The target is the anti-sigma factor antagonist from Streptomyces, possibly a single domain of it.

Target sequence: MDIDHTRLRPSHTERVVGGTTVVEVRGEIDIFTAVPLLARLDILTAGGRPDVVLDLRPVIFIDCSGLRLLCRTRNRVLARQGRLRLVTGSRRFLRVLRAVRLAGVFEIHPDLPTALFGSVRQNEVQDEVQGEVSATAG

Starting binder: SDEEELERLMDELLEKLSDIMRKIRLEEEEDEEELEEFERQVREFRKENPELWEEFVRYARRR

Backbone model:
């Protein structure tokens, strides 16, 4: 059992699943909880090709600090050729994002398995992208 | 840098929307009137701050 003395902090937890960093956020994302979360996300997105999933399903309140955190993290990830995904089924949260035109900015999934595998259902629907011809012709 | 400017624009936008955001609690299924009022207030913010809004949308939708 790992005791994460530096990460027993209250509003989020981190884990790696299949090479993807999953950050679960709980409770309220406000100026107090957003600061330590931002610090962690900055670290988690400092390398090349960061692959981060923010699981927001346990979030019960979010304010401007939370929205700012989402945009900052996205910008850092994209600048490093990575991928950021949000997990939320909250219709209120989704409408908030849509109203401020952030939903189209983020890749949003209703549950964690979908986010963790990215387009995993793509593989089940199609064996491979036909546009990619083995790439041997490089 | 572009990243710093984008953060400033985002902060300014969200600060002006913060009072509206404070009324949205995700754990409670408030009636749709709160969400509709939030959406209306965002539209009013866009009308009052068209240049700030367009800059925000531009950087938030960079591809």
């Amino acid at each position: 059992m790992d005791i994460d003395h530096t990460r027993l902090r209250p509003s989020h937890t981190e884990r790696v699943v299949g090479g993807t960093t999953v950050v679960e956020v709980r409770g309220e994302i406000d100026i107090f909880t957003a600061v330590p979360l931002l610090a962690r996300l900055d670290i988690l997105t400092a390398g090349g090709r960061p692959d981060v999933v923010l699981d927001l399903r346990p979030v019960i309140f979010i304010d401007c600090s939370g929205l700012r955190l989402l945009c900052r993290t996205r910008n850092r990830v994209l600048a490093r050729q990575g991928r950021l995904r949000l997990v939320t089924g909250s219709r209120r949260f989704l409408r908030v994002l849509r109203a401020v035109r952030l939903a189209g900015v983020f890749e949003i999934h209703p549950d964690l398995p979908t986010a963790l595998f990215g387009s995993v259902r793509q593989n089940e629907v199609q064996d491979e992208v036909q546009g990619e011809v083995s790439a041997t012709a490089g | 840098s572009d990243e710093e400017e984008l953060e400033r624009l985002m902060d300014e936008l969200l600060e002006k929307l913060s009072d509206i955001m404070r009324k949205i609690r995700l754990e409670e299924e408030e009636d749709e009137e709160e969400l509709e009022e939030f959406e209306r207030q965002v539209r009013e913010f866009r009308k009052e701050n068209p240049e700030l809004w367009e800059e925000f949308v531009r950087y938030a939708r960079r591809r």

All structures and outcomes here come from computer prediction, and none has been measured in an experiment.

Problem: What do E3Q and L17Y, both in the binder's first helix, do to the starting design?

Solution: The modelled interaction gets weaker. E3 originally grazes target N75, and L17 lies just within reach of target C64 and V100. The variant cannot be placed reliably on the target, and such faint original contacts do not explain why.

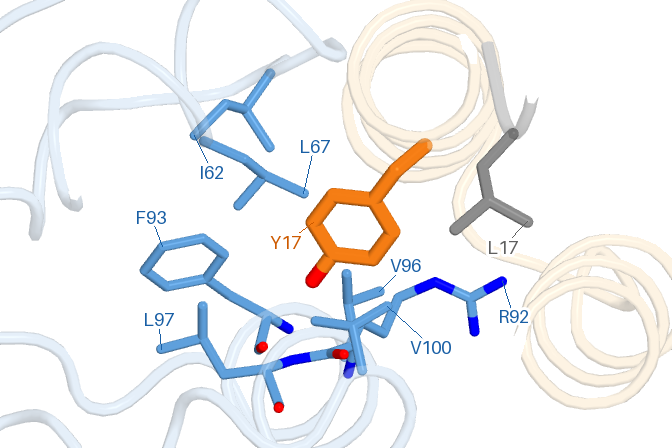
L17Y is laid onto the earlier pose near target L67, V96 and V100, with the old side chain gray, the new one orange and target residues blue. Here and below, any dashes link polar atoms that lie close in one sampled model; only those that persist from model to model count as bonds in the text.

Problem: How does the starting design respond to L17E in helix 1 and E34S in helix 2?

Solution: It gives a weaker modelled interaction and an uncertain pose. Glutamate puts a charge where L17 faced the nonpolar C64 and V100 of the target, while serine cannot keep the salt bridge from E34 to target R92. Either change could be responsible.

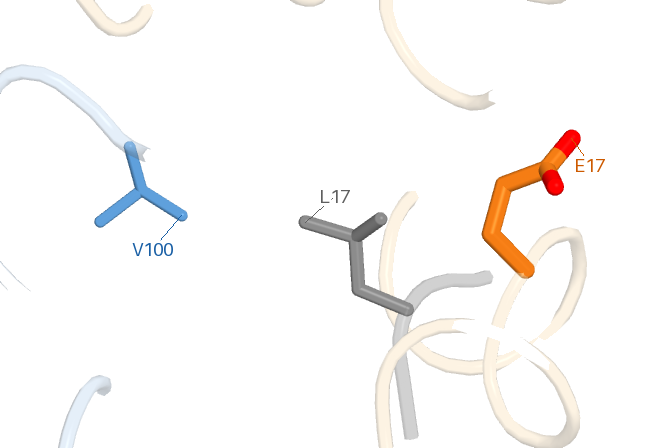
L17E is laid onto the earlier pose beside target V100.

Problem: What follows from K23P, in the loop after helix 1, together with E32D in helix 2?

Solution: The modelled interaction gets much stronger. K23 had no lasting partner, whereas proline rests against target F61 and D63. E32 formed a salt bridge with target R95, and the shorter aspartate pairs with R92 as well. Nearby, binder I24 gains a backbone hydrogen bond with target I62 and binder L26 reaches target V59, while binder M10 picks up target R72.

Proline may stiffen the loop in a shape that suits the target's backbone, though the two mutations share the credit. Both are carried forward, and this variant becomes the working design.

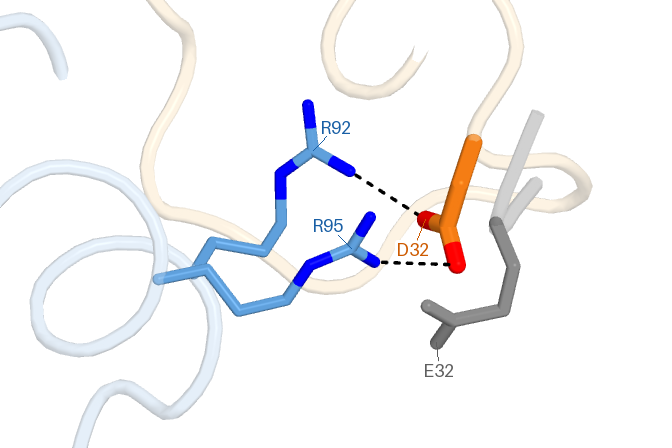
E32D is shown with target R92 and R95.

Problem: What happens when the working design takes L17E and the helix 2 mutation F38L?

Solution: The result is a much weaker modelled interaction, with no dependable pose. L17 only skimmed target C64, but F38 lay against target V96 and A99. Leucine may be too small to cover that nonpolar patch, and a charge at binder position 17 may add to the cost.

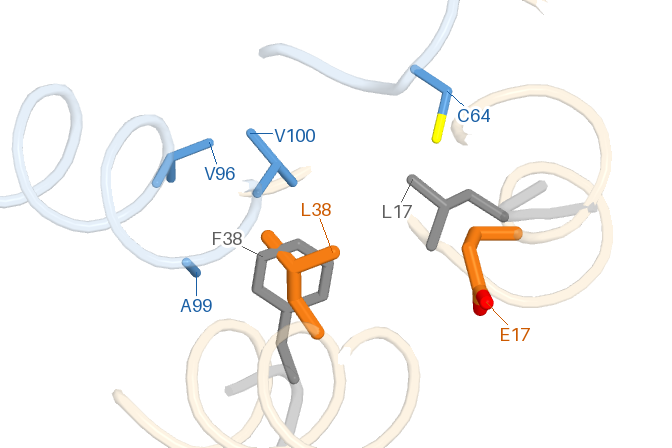
F38L and L17E are shown with target C64, V96, A99 and V100.

Problem: How does the binder's loop take I24V and L26K?

Solution: The modelled interaction weakens sharply, and the binder's placement becomes uncertain. I24 touched target V96 and bonded to the backbone of target I62. L26 nestled among target V59, I60, I62 and F93, with backbone hydrogen bonds to I60 and S90. Valine is a modest trim, so the likelier cause is a charged lysine in those hydrophobic surroundings.

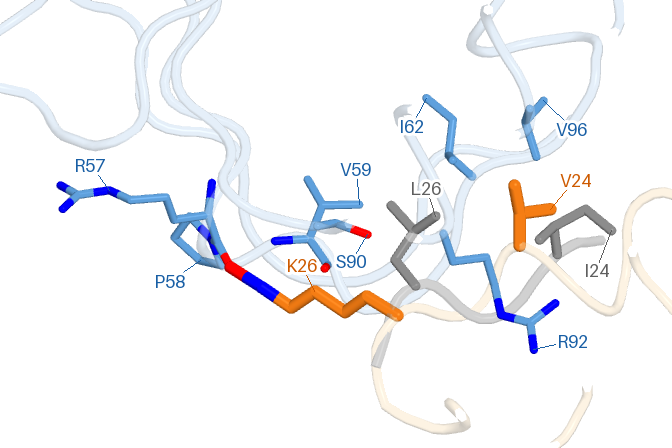
L26K and I24V are shown with target V59, I62, S90, R92 and V96.

Problem: What is the effect of E29D in the loop and F38Y in helix 2?

Solution: Together they weaken the modelled interaction. E29 leaned on target R92, a contact the shorter aspartate gives up. Tyrosine keeps the contacts of F38 with target V96 and A99 and adds a hydrogen bond to the V96 backbone. That bond may not repay the cost of burying a hydroxyl group, or the loss at R92 may outweigh it.

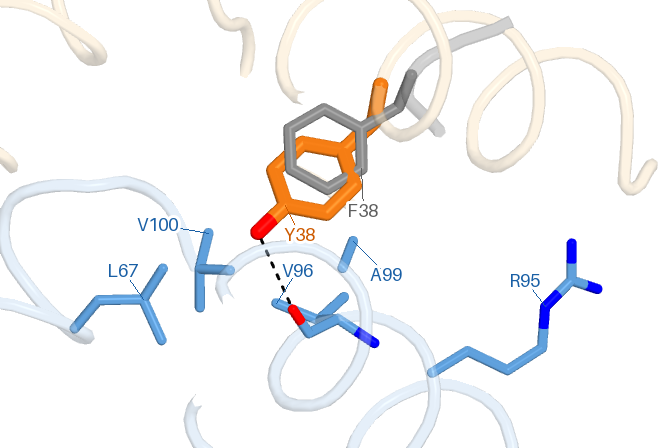
F38Y is shown with target L67, R95, V96, A99 and V100.

Problem: What comes of pairing E3Q with M21A, just past the end of helix 1?

Solution: The modelled interaction stays about the same. In the working design, E3 has a salt bridge to target R80 and a backbone hydrogen bond to target N75, whereas glutamine only brushes target R74, N75 and L78. Alanine gives up the contacts of M21 with target D63, C64 and L67, and binder E7 loses its salt bridge to target R72. These contacts appear dispensable here, but the mutations bring no gain and are not kept.

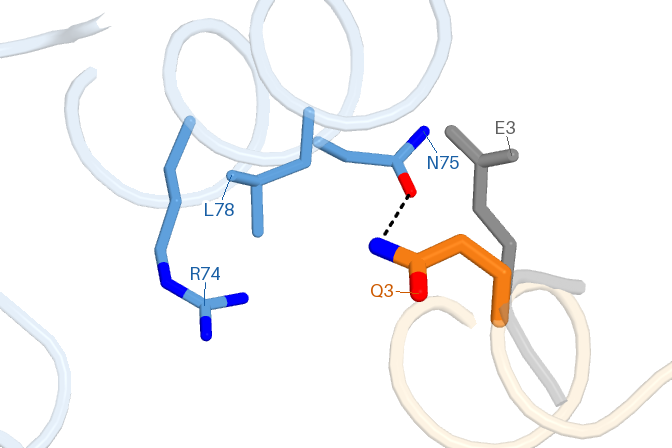
E3Q is shown near target R74, N75 and L78, with the old binder laid onto the new pose.

Problem: How do R25Y in the loop and L35R in helix 2 change the prediction?

Solution: The modelled interaction becomes far weaker, and no trustworthy pose emerges. R25 lay against target F61, with a backbone hydrogen bond to target R92. L35 rested on target R92 and R95, whose long carbon stems can support a leucine. An arginine there would probably be repelled by their charges, although the tyrosine may also contribute.

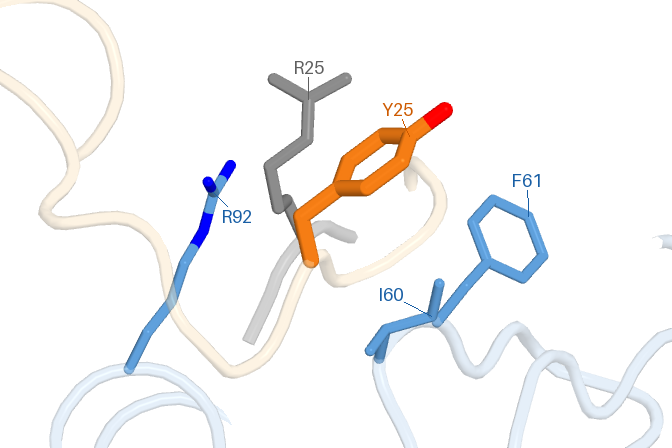
R25Y is shown with target I60, F61 and R92.

Problem: What about D31K, just before helix 2, combined with R62Y in the binder's tail?

Solution: This variant has a weaker modelled interaction. Lysine grazes target R92 just as D31 did, and tyrosine loses the faint contacts of binder R62 with target R74 and L78. The contacts explain little, though turning a negative charge positive near an arginine is plausibly unfavorable.

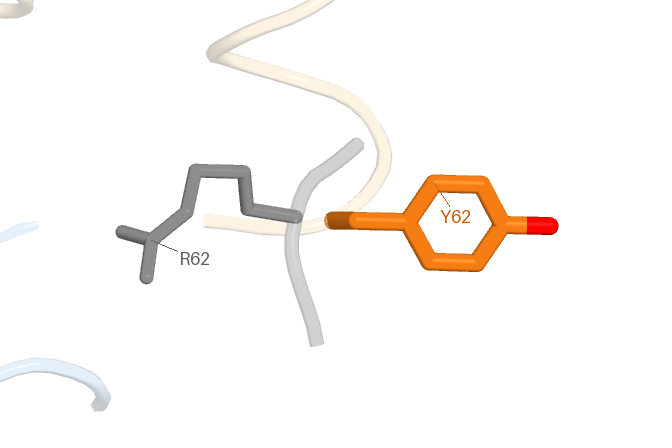
R62Y is shown with no target residue close enough to be drawn.

Problem: What results from M10I in helix 1 and I24M in the loop?

Solution: The modelled interaction weakens. M10 spanned target R68, C71 and R72, and isoleucine keeps R68 and C71 but misses R72. At binder position 24, methionine preserves both the backbone bond to target I62 and the contact with target V96. The visible loss is thus at position 10, where a long, flexible side chain may fit better than a branched one.

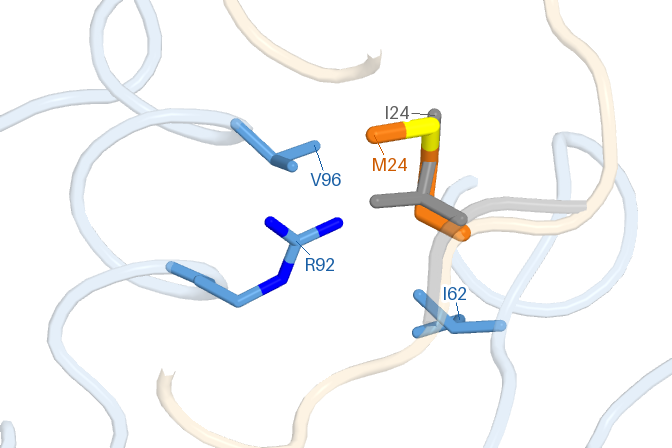
I24M is shown with target I62, R92 and V96.

Problem: What happens when L14F and L17W sit a turn apart on helix 1?

Solution: The modelled interaction grows much stronger. Phenylalanine covers the same target residues as L14 did: C64, L67 and R68. L17 was hardly in reach of target C64, but tryptophan settles against target L67 and V100. Elsewhere, binder F56 shifts from target L102 to C71, and binder R62 gains a hydrogen bond to target N75 and a contact with L78.

The larger rings probably fill the nonpolar space between two target helices more completely, though neither is tested alone. Both join K23P and E32D in the working design.

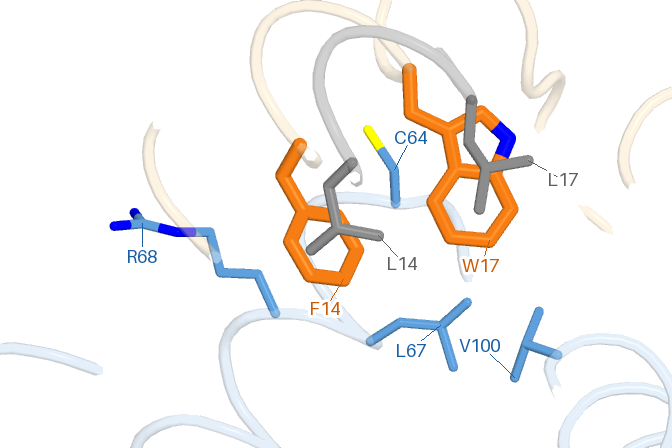
L14F and L17W are shown with target C64, L67, R68 and V100.

Problem: How does this working design respond to I24V with R63N at the binder's last residue?

Solution: The modelled interaction is essentially unchanged, and the working design stays as it is. Valine retains the backbone bond to target I62 and the contact with target V96. Asparagine skims target R74 and L78, as arginine did. That I24V is tolerated here points to L26K as the cause of the earlier loss when those two were paired.

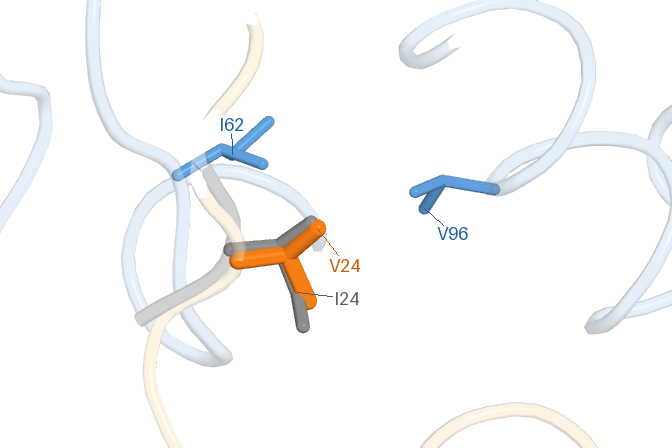
I24V is shown with target I62 and V96.

Problem: What do L35N and F38I do on the target-facing side of helix 2?

Solution: They make the modelled interaction much weaker. Asparagine keeps the contact of L35 with target R95 but loses R92. F38 covered target V96, A99 and V100, while isoleucine scarcely reaches A99. Binder E3 also lets go of target N75 and R80, and new loop contacts with target R92 do not compensate. As with F38L, a smaller side chain seems to leave the nonpolar patch poorly covered.

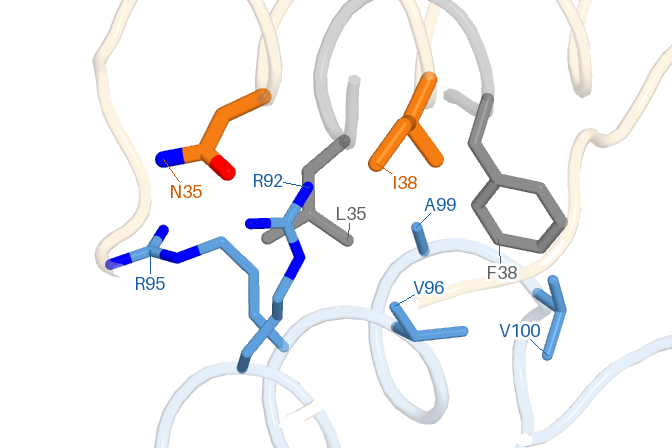
F38I and L35N are shown with target R92, R95, V96, A99 and V100.

Problem: What is the outcome of two valine mutations, M10V and L35V?

Solution: A far weaker modelled interaction results. M10 lay against target C71 and R72, but valine only grazes target R68. Along the same helix, binder E3, E7 and W17 lose close contact with target A79, R72 and L67, respectively. V35 still meets target R92 and R95, so the shortened side chain at position 10 is the likelier cause, perhaps by unseating helix 1.

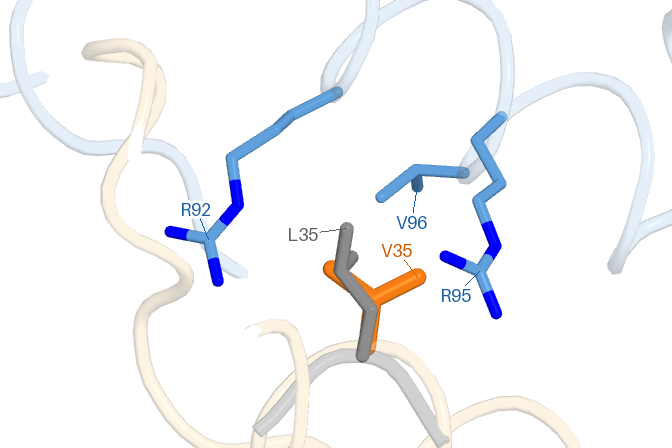
L35V is shown with target R92, R95 and V96.

Problem: How do the adjacent helix 1 mutations M10K and D11E fare?

Solution: The modelled interaction gets much weaker. The contacts of M10 with target C71 and R72 disappear, as does the salt bridge from D11 to target R68, and neither new residue finds a lasting partner. Binder E3 leaves target N75 and A79, and scattered gains elsewhere do not make up for it. Glutamate keeps the negative charge, so a lysine facing an arginine-rich helix is the more suspect change.

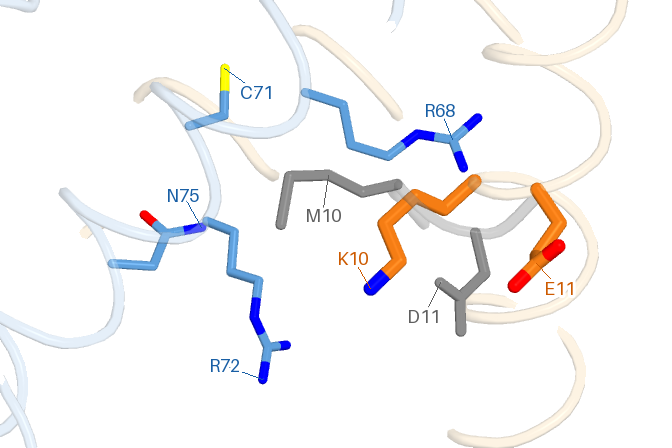
M10K and D11E are shown with target R68, C71, R72 and N75.

Problem: What follows from E7A in helix 1 and L35M in helix 2?

Solution: The pair leaves the modelled interaction weaker. E7 formed salt bridges with target R68 and R72, which alanine cannot do, and binder E3 slips away from target N75 and A79. Methionine stays on target R95 but trades R92 for V96. Losing the acidic residue is a plausible cause, though the methionine cannot be ruled out.

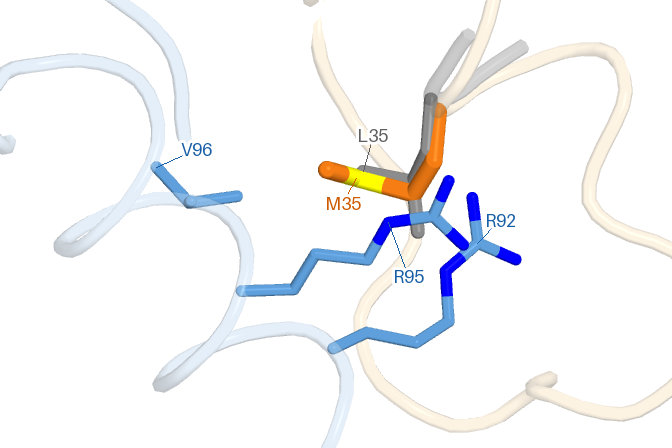
L35M is shown with target R92, R95 and V96.

Problem: What is the effect of D2V at the start of helix 1 and A60F at the end of helix 3?

Solution: The modelled interaction comes out weaker. Valine loses the slight contact of D2 with target N75. A60 offered a backbone hydrogen bond to target R74, whereas phenylalanine presses against target C71, R74, L102 and V105. Binder E28 gains a salt bridge to target R91, but binder F56 loses target C71, binder R62 loses its backbone bond to target R74, and binder P23 leaves target F61. The ring may gain its contacts by displacing its neighbors.

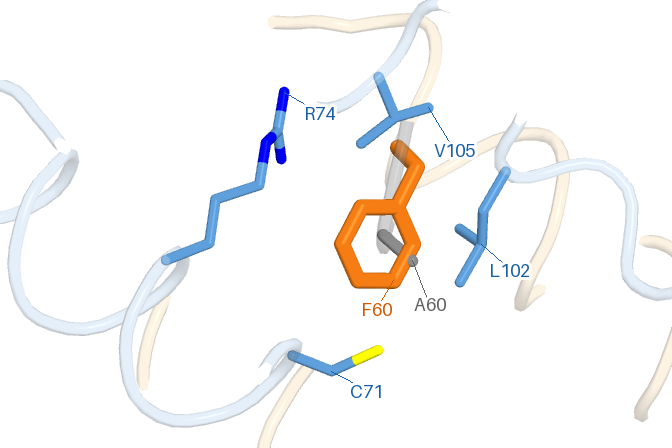
A60F is shown with target C71, R74, L102 and V105.

Problem: What happens with P23I in the loop and A60R in helix 3?

Solution: The modelled interaction weakens greatly. Isoleucine keeps the contact of P23 with target F61 but not D63, and it lacks proline's rigidity. Arginine exchanges the backbone bond to target R74 for contacts with target R101 and V105. It bonds to the R101 backbone, yet also brings two positive charges close together. Binder E3 and E7 lose contacts with target N75 and R72, respectively. A looser loop and charge repulsion could both contribute.

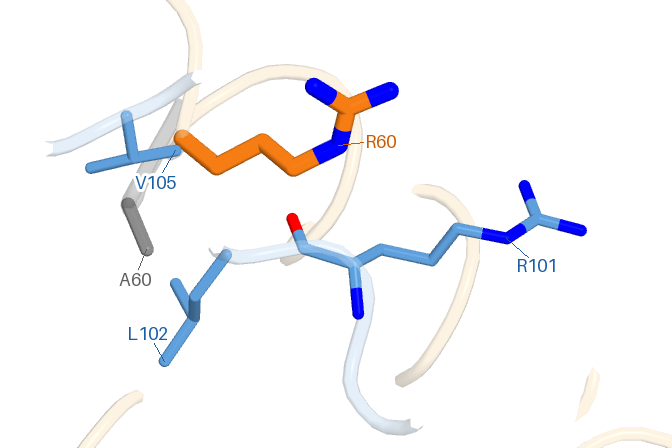
A60R is shown with target R101, L102 and V105.

Problem: How does helix 1 take E3D and F14Q?

Solution: The modelled interaction gets weaker. Aspartate hydrogen bonds to target N75 but lacks the reach of E3 to target A79 and R80. Glutamine keeps target C64 and hydrogen bonds to target S65 and R68, but gives up the contact of F14 with L67. Binder W17 also loses target L67, and binder M10 loses target C71 and R72. The new polar bonds seem a poor substitute for the hydrophobic cluster.

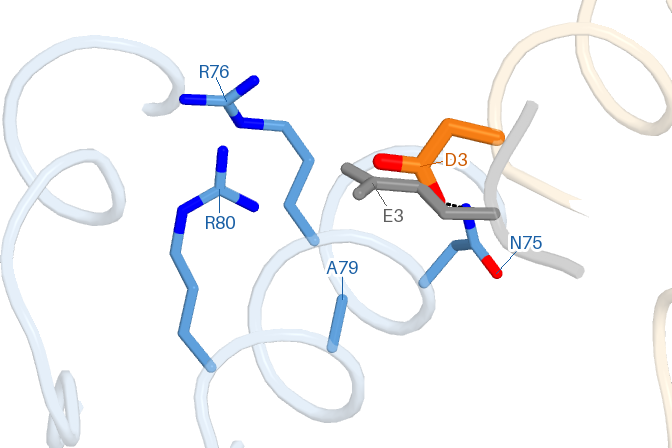
E3D is shown with target N75, R76, A79 and R80.

The best design overall carries L14F, L17W, K23P and E32D. Its interface is confidently predicted, and its modelled interaction is much stronger than that of the starting binder.

Final binder: SDEEELERLMDELFEKWSDIMRPIRLEEEEDDEELEEFERQVREFRKENPELWEEFVRYARRR

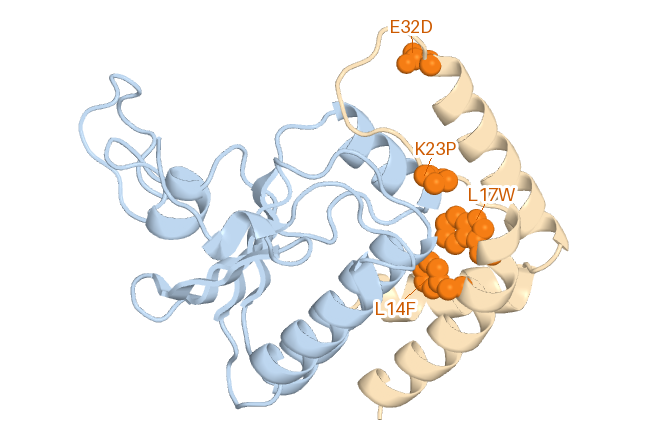
The whole final complex is shown with the target pale blue, the binder pale orange and the side chains that differ from the start as orange spheres.

Because the mutations come in pairs, the preference at any one position is an inference. The predictions favor large hydrophobic side chains over the target's nonpolar center: binder F14 and W17 around target L67, binder F38 over target V96, A99 and V100, and a long methionine at binder position 10 against target C71 and R72. In the loop, they favor P23 beside target F61, backbone pairing with target I60 and I62, and L26 tucked against target F93. Binder position 24 accepts isoleucine or valine.

Around this center the target is rich in arginine, and the predictions favor acidic partners: binder E7 and D11 for target R68 and R72, and binder D32, E34 and E39 for target R92 and R95, with binder L35 resting on the stems of the latter pair. The side chains at binder positions 3, 21 and 63 appear less demanding.

The predictions argue against shrinking binder M10 or F38, putting polar or charged groups at positions 14, 17 or 26, adding positive charge near the target's arginines, and replacing the small A60 with a bulky residue.